Fitting a nanobody to a bacterial DUF4258 protein

This site poses a problem of mixed chemistry. A helix displays aromatic and aliphatic side chains beside charged ones, and the surrounding loops add further charges and exposed backbone. A binder has to cover the oily surface while finding partners for the polar groups it buries. The target is a bacterial DUF4258 domain-containing protein, possibly just one domain of it, and the binder is a nanobody, numbered sequentially along its chain. All structures and binding changes here are computed by a predictive model, not measured.

Target: MRVLSEVVITNPRGWAVDTYVIIFLLELKKAVASKQFAVIPREKNNAFLARCGMTPAEREELVAGLTSHDYMSGPEYDRDYPKEQDIWKFKKRFGRREIYIKLKLVTKGNGYYAKCLSFHD

Starting nanobody: QVQLQESGGGLVQAGGSLRLSCAASGNVSSINGMGWYRQAPGKEREFVAGIAYRTTVYADSVKGRFTISRDNAKNTVYLQMNSLKPEDTAVYYCAAHDLREDITYWGQGTQVTVSS

Modelled complex:
Amino acid sequence: MRVLSEVVITNPRGWAVDTYVIIFLLELKKAVASKQFAVIPREKNNAFLARCGMTPAEREELVAGLTSHDYMSGPEYDRDYPKEQDIWKFKKRFGRREIYIKLKLVTKGNGYYAKCLSFHD
Amino acid sequence: QVQLQESGGGLVQAGGSLRLSCAASGNVSSINGMGWYRQAPGKEREFVAGIAYRTTVYADSVKGRFTISRDNAKNTVYLQMNSLKPEDTAVYYCAAHDLREDITYWGQGTQVTVSS
Repeated sequence: MRVLSEVVITNPRGWAVDTYVIIFLLELKKAVASKQFAVIPREKNNAFLARCGMTPAEREELVAGLTSHDYMSGPEYDRDYPKEQDIWKFKKRFGRREIYIKLKLVTKGNGYYAKCLSFHD
Repeated sequence: QVQLQESGGGLVQAGGSLRLSCAASGNVSSINGMGWYRQAPGKEREFVAGIAYRTTVYADSVKGRFTISRDNAKNTVYLQMNSLKPEDTAVYYCAAHDLREDITYWGQGTQVTVSS
């Protein structure tokens, strides 16, 4: 298992998508650990937590535990916030459910703030 | 739609140091990573160092001697080059990668010459 906090790249032509996914998840974990994380309060996100009995703390832990195997697609342009960073999409099995997760990391000073735009089946 | 402006190149004796800068402007939110490449005469352009978020990576030939860093407020990346060797002589290019559009933006290049 590769340690997510350390990535060594010697590719003379640049970085691949899977490398960027690993780096995004490293920074996401740092943002969550430093309490720089929020889920956008959309009805679909809130209804999902209520329906499956998941606490906000369990949701946070699930997000921080994402790996490159959970990567679905992205980066994608965010039409609603054209000056913010792009959206990355993941999916994660939780019991019998498959959770679709949209995340972005926005610049905050010299660090990053993680926004979870979608967290639902 | 990203512009890169490089500075800091020059002539230096072996063992010396230089600091390169690369300021990005335009649609900087579309940039997933930035880095430095170099090209010596008669050779292919090669990767030197890269940074995405706060993760850094280095080519083996420069590891321990070069340090890449970023100032998000200025949208600027730096390459601190220490213990320079004549084989580090090259044109150094800043690059920025827009992964969504699969576009690499390049700076104009800055000459680094290391004399023995």

At the outset, the binder's CDR2 lies against the target helix around Ile23 and Glu27, while CDR3 reaches the target's Tyr20, Trp88 and the loops bearing Pro75 and Asp86. Each round mutates the parent, meaning the best design so far. Mutations always name binder residues.

Round 1. Is the Tyr58→Ala variant predicted to lose affinity for the target? Yes, affinity is lost. Neither side chain at this CDR2 position makes a lasting target contact, yet the binder shifts and its Leu99 leaves the target's Val17. The ring may matter indirectly, by supporting the binder's own structure.

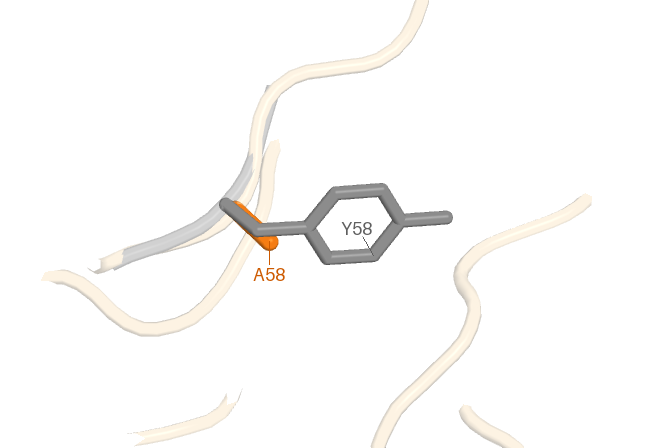
Tyr58→Ala, with the old binder laid onto the new pose and no target residue near enough to draw; close-ups show old side chains gray, new ones orange and target residues blue. Dashes in these pictures mark polar contacts in a single prediction; the description keeps to bonds found in a majority of the models.

Round 2. A quick check on Tyr58→Phe: is the prediction a gain, a loss or a wash? A gain, and this variant becomes the parent. Phenylalanine keeps the ring without the hydroxyl and just grazes the target's Ser5, while the binder's Ala52 loses contact with the target's Tyr20. These changes hardly explain the gain, though together with alanine the result suggests that a ring is useful here.

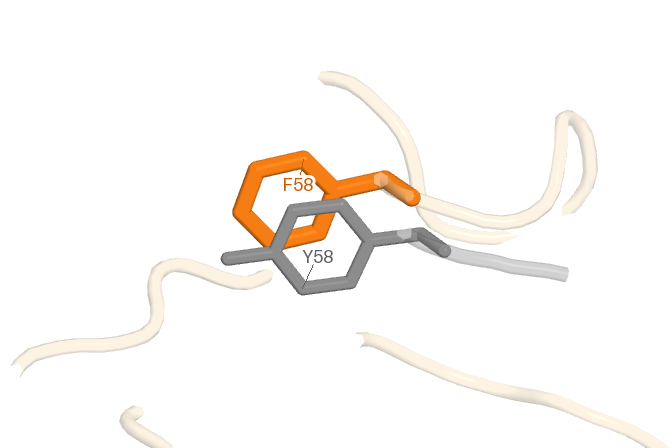
Tyr58→Phe, with no target residue close enough to draw.

Round 3. Should the Tyr53→Phe variant be expected to bind better or worse than the parent? Far worse. In CDR2, Tyr53 lies against the target's Phe24, Glu27, Leu105 and Tyr112. Phenylalanine keeps those neighbours and adds Ile23 and Trp88, but the binder shifts and its Arg54 loses a salt bridge to Glu27. Touching more residues evidently need not help if the ring settles in a different position.

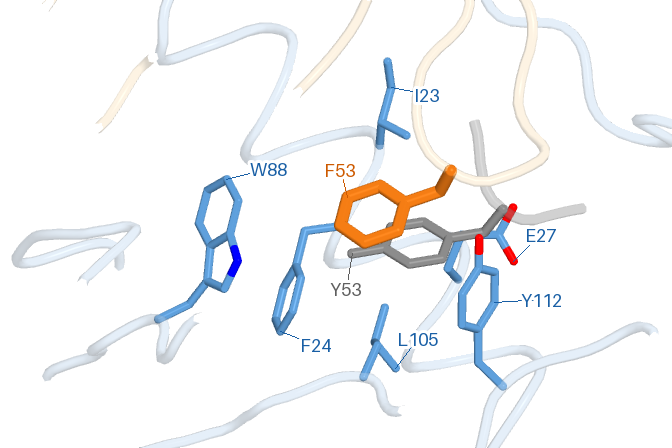
Tyr53→Phe among the target's Ile23, Phe24, Glu27, Trp88, Leu105 and Tyr112.

Round 4. Up, down or flat: where does predicted binding go after Arg54→Ile? Down, sharply. This CDR2 arginine pairs with the target's Glu27, despite the like charge of Lys30 nearby. Isoleucine keeps the backbone hydrogen bond to Glu27 and touches the target's Tyr112, but cannot form a salt bridge. The pose moves, and new hydrogen bonds from the binder's Thr55 to Glu27 apparently fail to compensate.

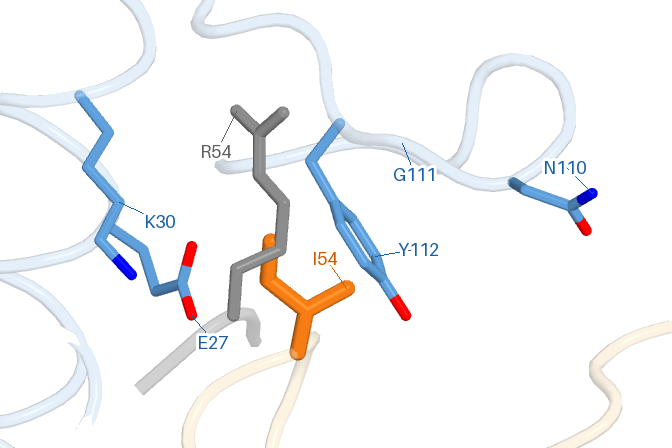
Arg54→Ile near the target's Glu27, Lys30 and Tyr112.

Round 5. Does Asn32→Asp + Ala52→Met sacrifice predicted binding strength? Yes, a great deal. In CDR1, Asn32 rested on the target's Tyr20, whereas aspartate ends up near the similarly charged Asp86. In CDR2, methionine trades the target's Trp15 for Tyr20 and Trp88 while keeping Ile23. The binder shifts, and its Arg70 loses a hydrogen bond to the target's Tyr112. Repulsion, added bulk or both could be responsible.

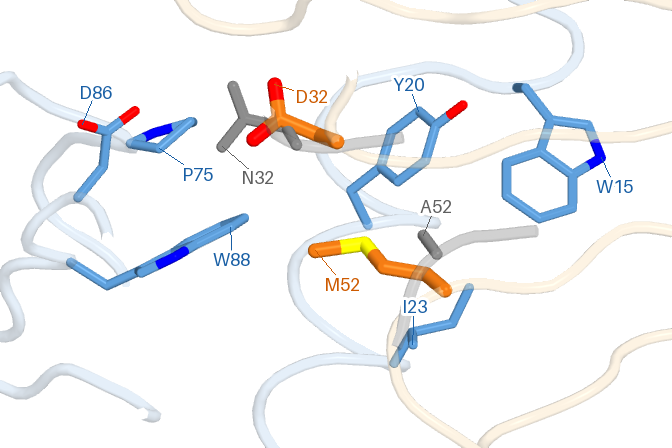
Asn32→Asp + Ala52→Met with the target's Trp15, Tyr20, Ile23, Asp86 and Trp88.

Round 6. Does the Asn32→Met + Phe58→Glu variant lose affinity in the model? Yes, it does. Methionine stays on the target's Tyr20 and also reaches Trp88, while glutamate gives up the light touch on Ser5. The binder's framework residues Arg70 and Asn72 lose hydrogen bonds to the target's Tyr112 and Gly109, respectively. Removing the ring at 58 fits the earlier pattern, but the two mutations cannot be judged separately.

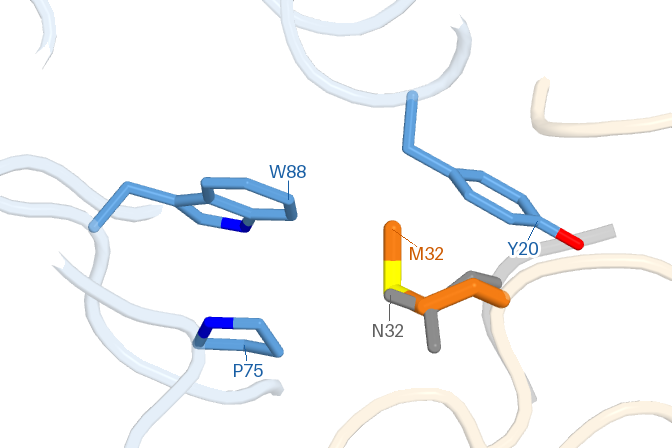
Asn32→Met beside the target's Tyr20, Pro75 and Trp88.

Round 7. Is Leu99→Lys a computed gain, loss or wash? A large loss. This CDR3 leucine nestles among the target's Val17, Tyr20, Pro75 and Trp88. With lysine, the model finds no reliable binding arrangement. A likely reason is the cost of taking a charged amine out of water and placing it among largely nonpolar side chains.

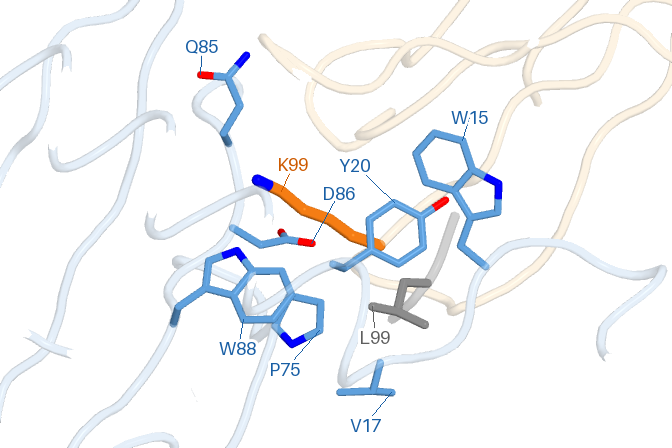
Leu99→Lys laid onto the parent's pose, near the target's Val17, Tyr20, Pro75 and Trp88.

Round 8. Would the Arg100→Tyr variant be predicted to bind better or worse than the parent? Much worse. Arg100, also in CDR3, runs along the target's Pro75, Glu76 and Tyr77 and forms a salt bridge with Asp86. The tyrosine variant cannot be placed with confidence. Its ring supplies bulk but no positive charge, which this acidic patch probably needs.

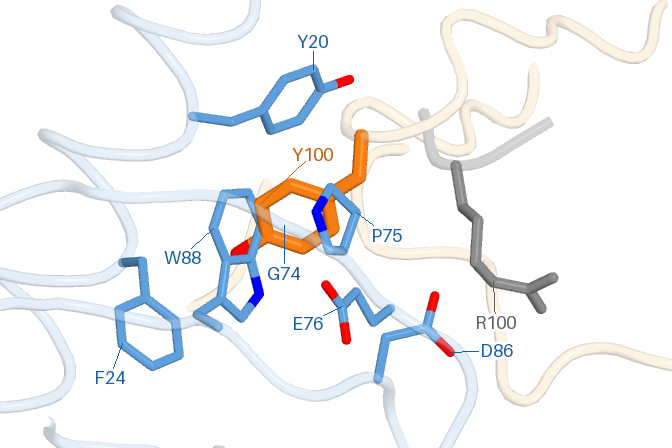
Arg100→Tyr laid onto the parent's pose, near the target's Pro75, Glu76, Asp86 and Trp88.

Round 9. After Arg54→Val + Thr104→Leu, is modelled binding up, down or flat? Down. Valine retains the backbone hydrogen bond to the target's Glu27 and touches Tyr112, but the salt bridge disappears. In CDR3, leucine replaces threonine's hydrogen bond to the target's Arg13 backbone with packing against Arg13 and Gly14. Both mutations exchange a polar interaction for nonpolar contact, and either may contribute.

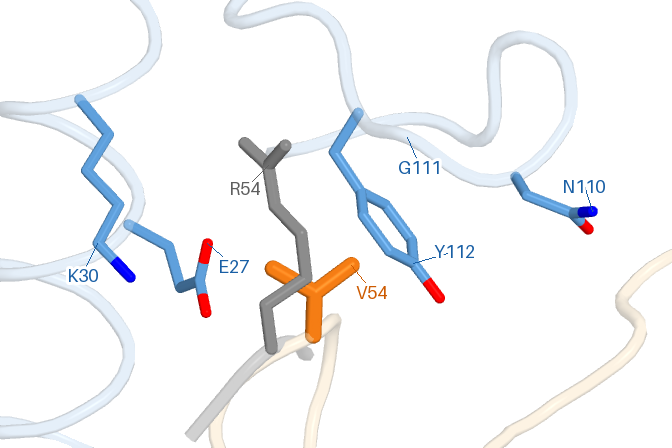
Arg54→Val near the target's Glu27, Lys30 and Tyr112.

Round 10. Is Arg100→Ala expected to sacrifice binding strength? Yes, severely, and the pose becomes uncertain. A methyl group can neither reach along the target's Pro75–Tyr77 loop nor pair with Asp86. Since a small and a large neutral replacement both fare badly, arginine's charge and reach seem more important than bulk alone.

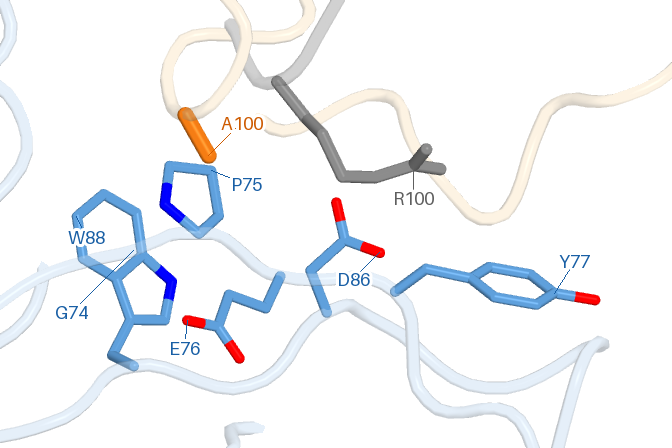
Arg100→Ala laid onto the parent's pose, near the target's Pro75, Glu76, Tyr77 and Asp86.

Round 11. Does the Gly50→Ile + Tyr53→Asn variant lose predicted affinity? Yes, heavily, with no convincing complex emerging. Gly50 in CDR2 only brushed the target's Trp15, and a branched side chain may not fit there. Asparagine removes the ring that lay against the target's Phe24, Leu105 and Tyr112. Either change could be disruptive.

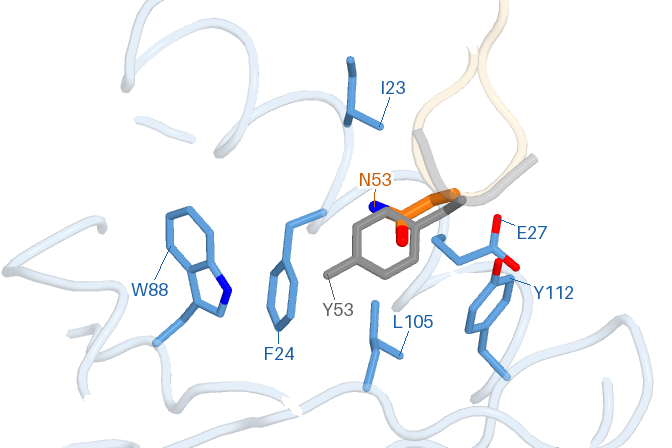
Tyr53→Asn laid onto the parent's pose, among the target's Phe24, Glu27, Leu105 and Tyr112.

Round 12. Gain, loss or wash: what is predicted for Tyr53→Phe + Arg100→Asn? A large loss, without a dependable pose. Phenylalanine at 53, beside the target's Phe24 and Tyr112, was already very costly alone. Asparagine at 100 is too short and too neutral to reproduce the salt bridge with the target's Asp86, but its own share cannot be read from this pair.

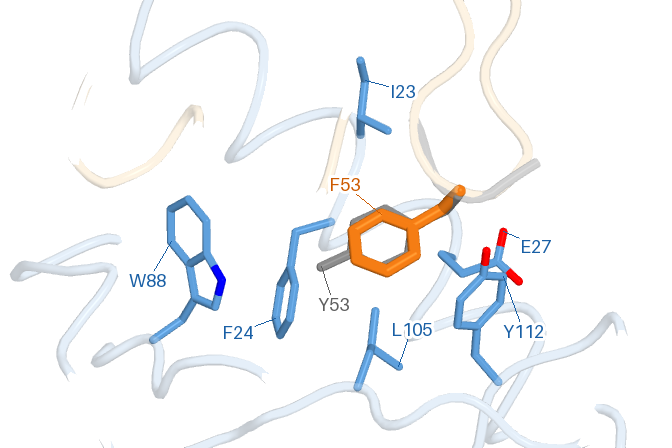
Tyr53→Phe laid onto the parent's pose, among the target's Phe24, Glu27, Leu105 and Tyr112.

Round 13. Set against the parent, is the Leu99→Gln variant expected to bind better or worse? Far worse, and the model cannot settle on a placement. Glutamine brings an uncharged amide to the pocket formed by the target's Val17, Tyr20, Pro75 and Trp88. Taken with lysine, this suggests that the pocket disfavors polarity even without charge, and may also prefer leucine's branched shape.

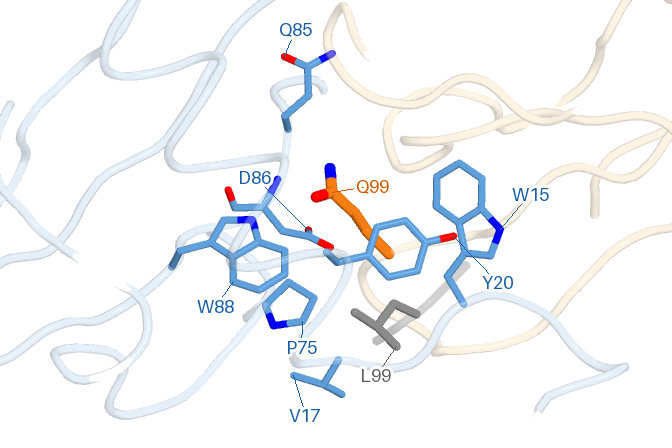
Leu99→Gln laid onto the parent's pose, near the target's Val17, Tyr20, Pro75 and Trp88.

Round 14. Up, down or flat: how does computed binding respond to Ala52→Arg + Asp102→Glu? Down, a long way. Arginine keeps alanine's contact with the target's Ile23 but exchanges Trp15 for Tyr20. In CDR3, glutamate loses aspartate's salt bridge to the target's Arg13 and merely skims Ile9 and Thr10. The binder moves, breaking the bridge from its Arg54 to Glu27. Both enlargements at 52 accompany a shifted pose, hinting at limited room, though neither is tested alone.

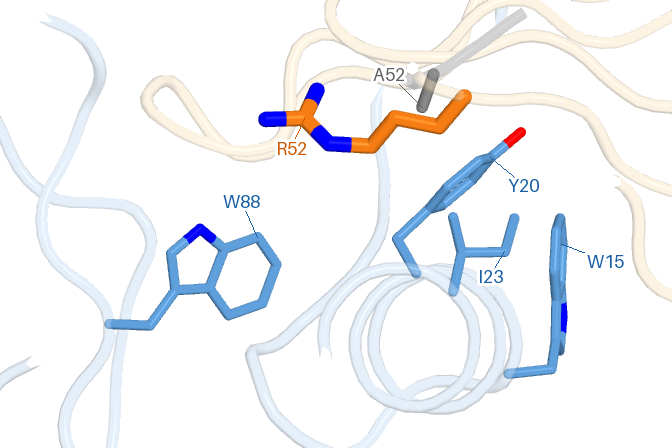
Ala52→Arg beside the target's Trp15, Tyr20, Ile23 and Trp88.

Round 15. Does His97→Asp + Asp102→Gly sacrifice strength in the prediction? No, strength improves, and both CDR3 mutations pass into the new parent. Asp97 keeps histidine's packing on the target's Gly14 and Tyr20 and its hydrogen bond to Tyr20, then adds one to the Trp15 backbone. Gly102 gives up the salt bridge to the target's Arg13, so that pairing is dispensable here. A carboxylate is a good partner for a backbone NH, but glycine's flexibility could also help the loop settle.

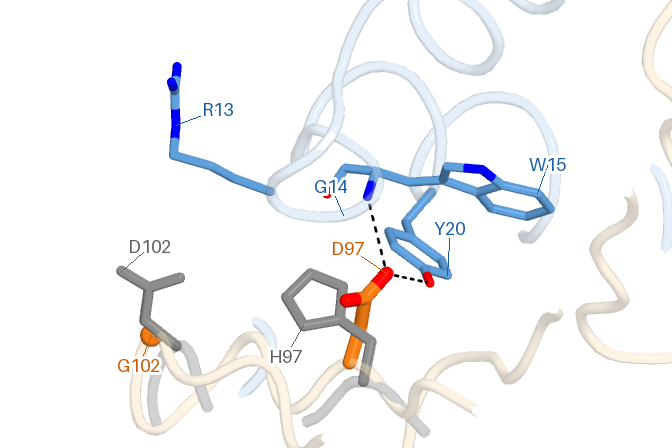
His97→Asp + Asp102→Gly with the target's Arg13, Gly14, Trp15 and Tyr20.

Round 16. Is the Asp98→Val variant modelled to lose affinity? No, it gains affinity and becomes the parent. Neither residue at this CDR3 position has a persistent target contact. Elsewhere, the binder's Ser29 gains a hydrogen bond to the target's Lys83 backbone, and its Tyr53 picks up Ile23. The effect seems indirect, perhaps through loop shape or the removal of a negative charge next to Asp97.

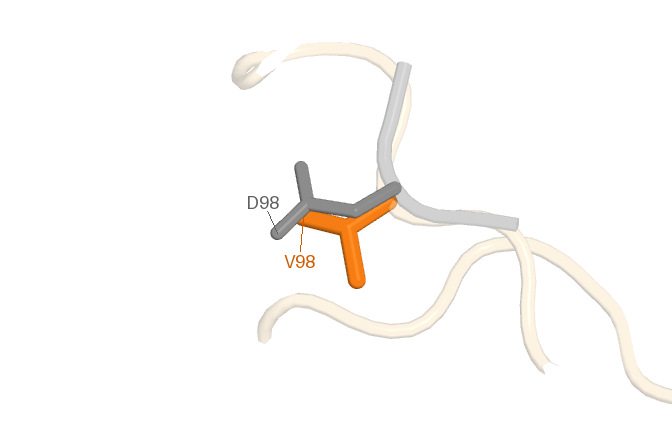
Asp98→Val, with no target residue close enough to draw.

Round 17. A quick check on Tyr53→Leu: predicted gain, loss or wash? A loss. Leucine still meets the target's Ile23, Glu27 and Tyr112 but no longer reaches Phe24 or Leu105, and the binder's Asn72 loses its hydrogen bond to Tyr112. Tyrosine seems to fit this site best. The contacts do not explain why leucine costs less than phenylalanine did, and the parents differ.

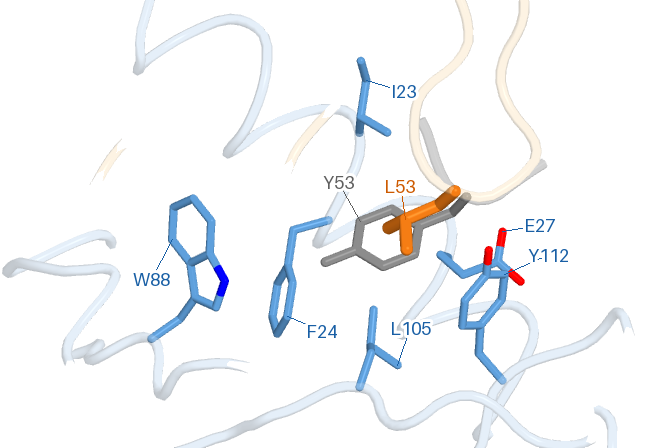
Tyr53→Leu among the target's Ile23, Phe24, Glu27, Leu105 and Tyr112.

Round 18. Is the Thr104→Asn variant expected to bind better or worse than the parent? Much worse, with no trustworthy pose. Threonine hydrogen-bonds to the target's Arg13 backbone, and asparagine's amide may have the wrong geometry to substitute. That bond is unlikely to be the whole explanation, since the variant carrying leucine here lost it too and still docked.

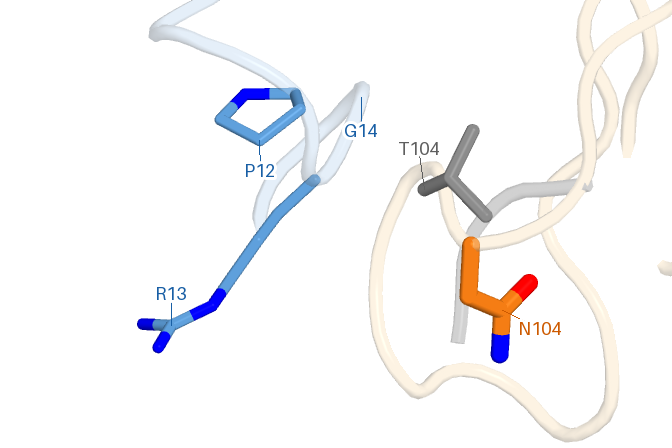
Thr104→Asn laid onto the parent's pose, near the target's Pro12, Arg13 and Gly14.

The best design overall comes from round 16 and carries Tyr58→Phe + His97→Asp + Asp98→Val + Asp102→Gly. It is predicted to bind far better than the starting nanobody, with a confidently modelled interface.

Final nanobody: QVQLQESGGGLVQAGGSLRLSCAASGNVSSINGMGWYRQAPGKEREFVAGIAYRTTVFADSVKGRFTISRDNAKNTVYLQMNSLKPEDTAVYYCAADVLREGITYWGQGTQVTVSS

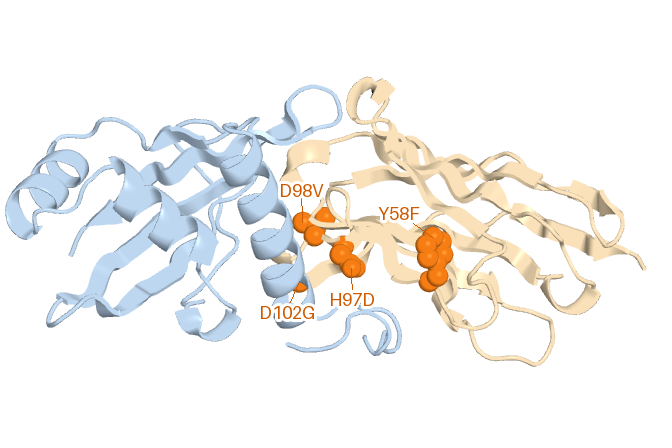
The whole final complex, with the target pale blue, the binder pale orange and side chains that differ from the start as orange spheres.

For this target, the predictions favor nonpolar packing flanked by well-placed charges. The binder's Leu99 fills the pocket of Val17, Tyr20, Pro75 and Trp88, while its Tyr53 covers the patch from Ile23 and Phe24 to Leu105 and Tyr112. Arginines at 54 and 100 pair with the target's Glu27 and Asp86. Along the target's Arg13–Trp15 backbone, the favored partners are Thr104 and Asp97, the latter tested only together with Gly102. With little or no direct contact, phenylalanine at 58 and valine at 98 also help.

The predictions disfavor polar side chains at 99, neutral replacements for either arginine, and even conservative substitutes for Tyr53. More tentatively, they argue against bulk at 50 or 52, a negative charge at 32 near the target's Asp86, and extra packing gained at the expense of an established salt bridge.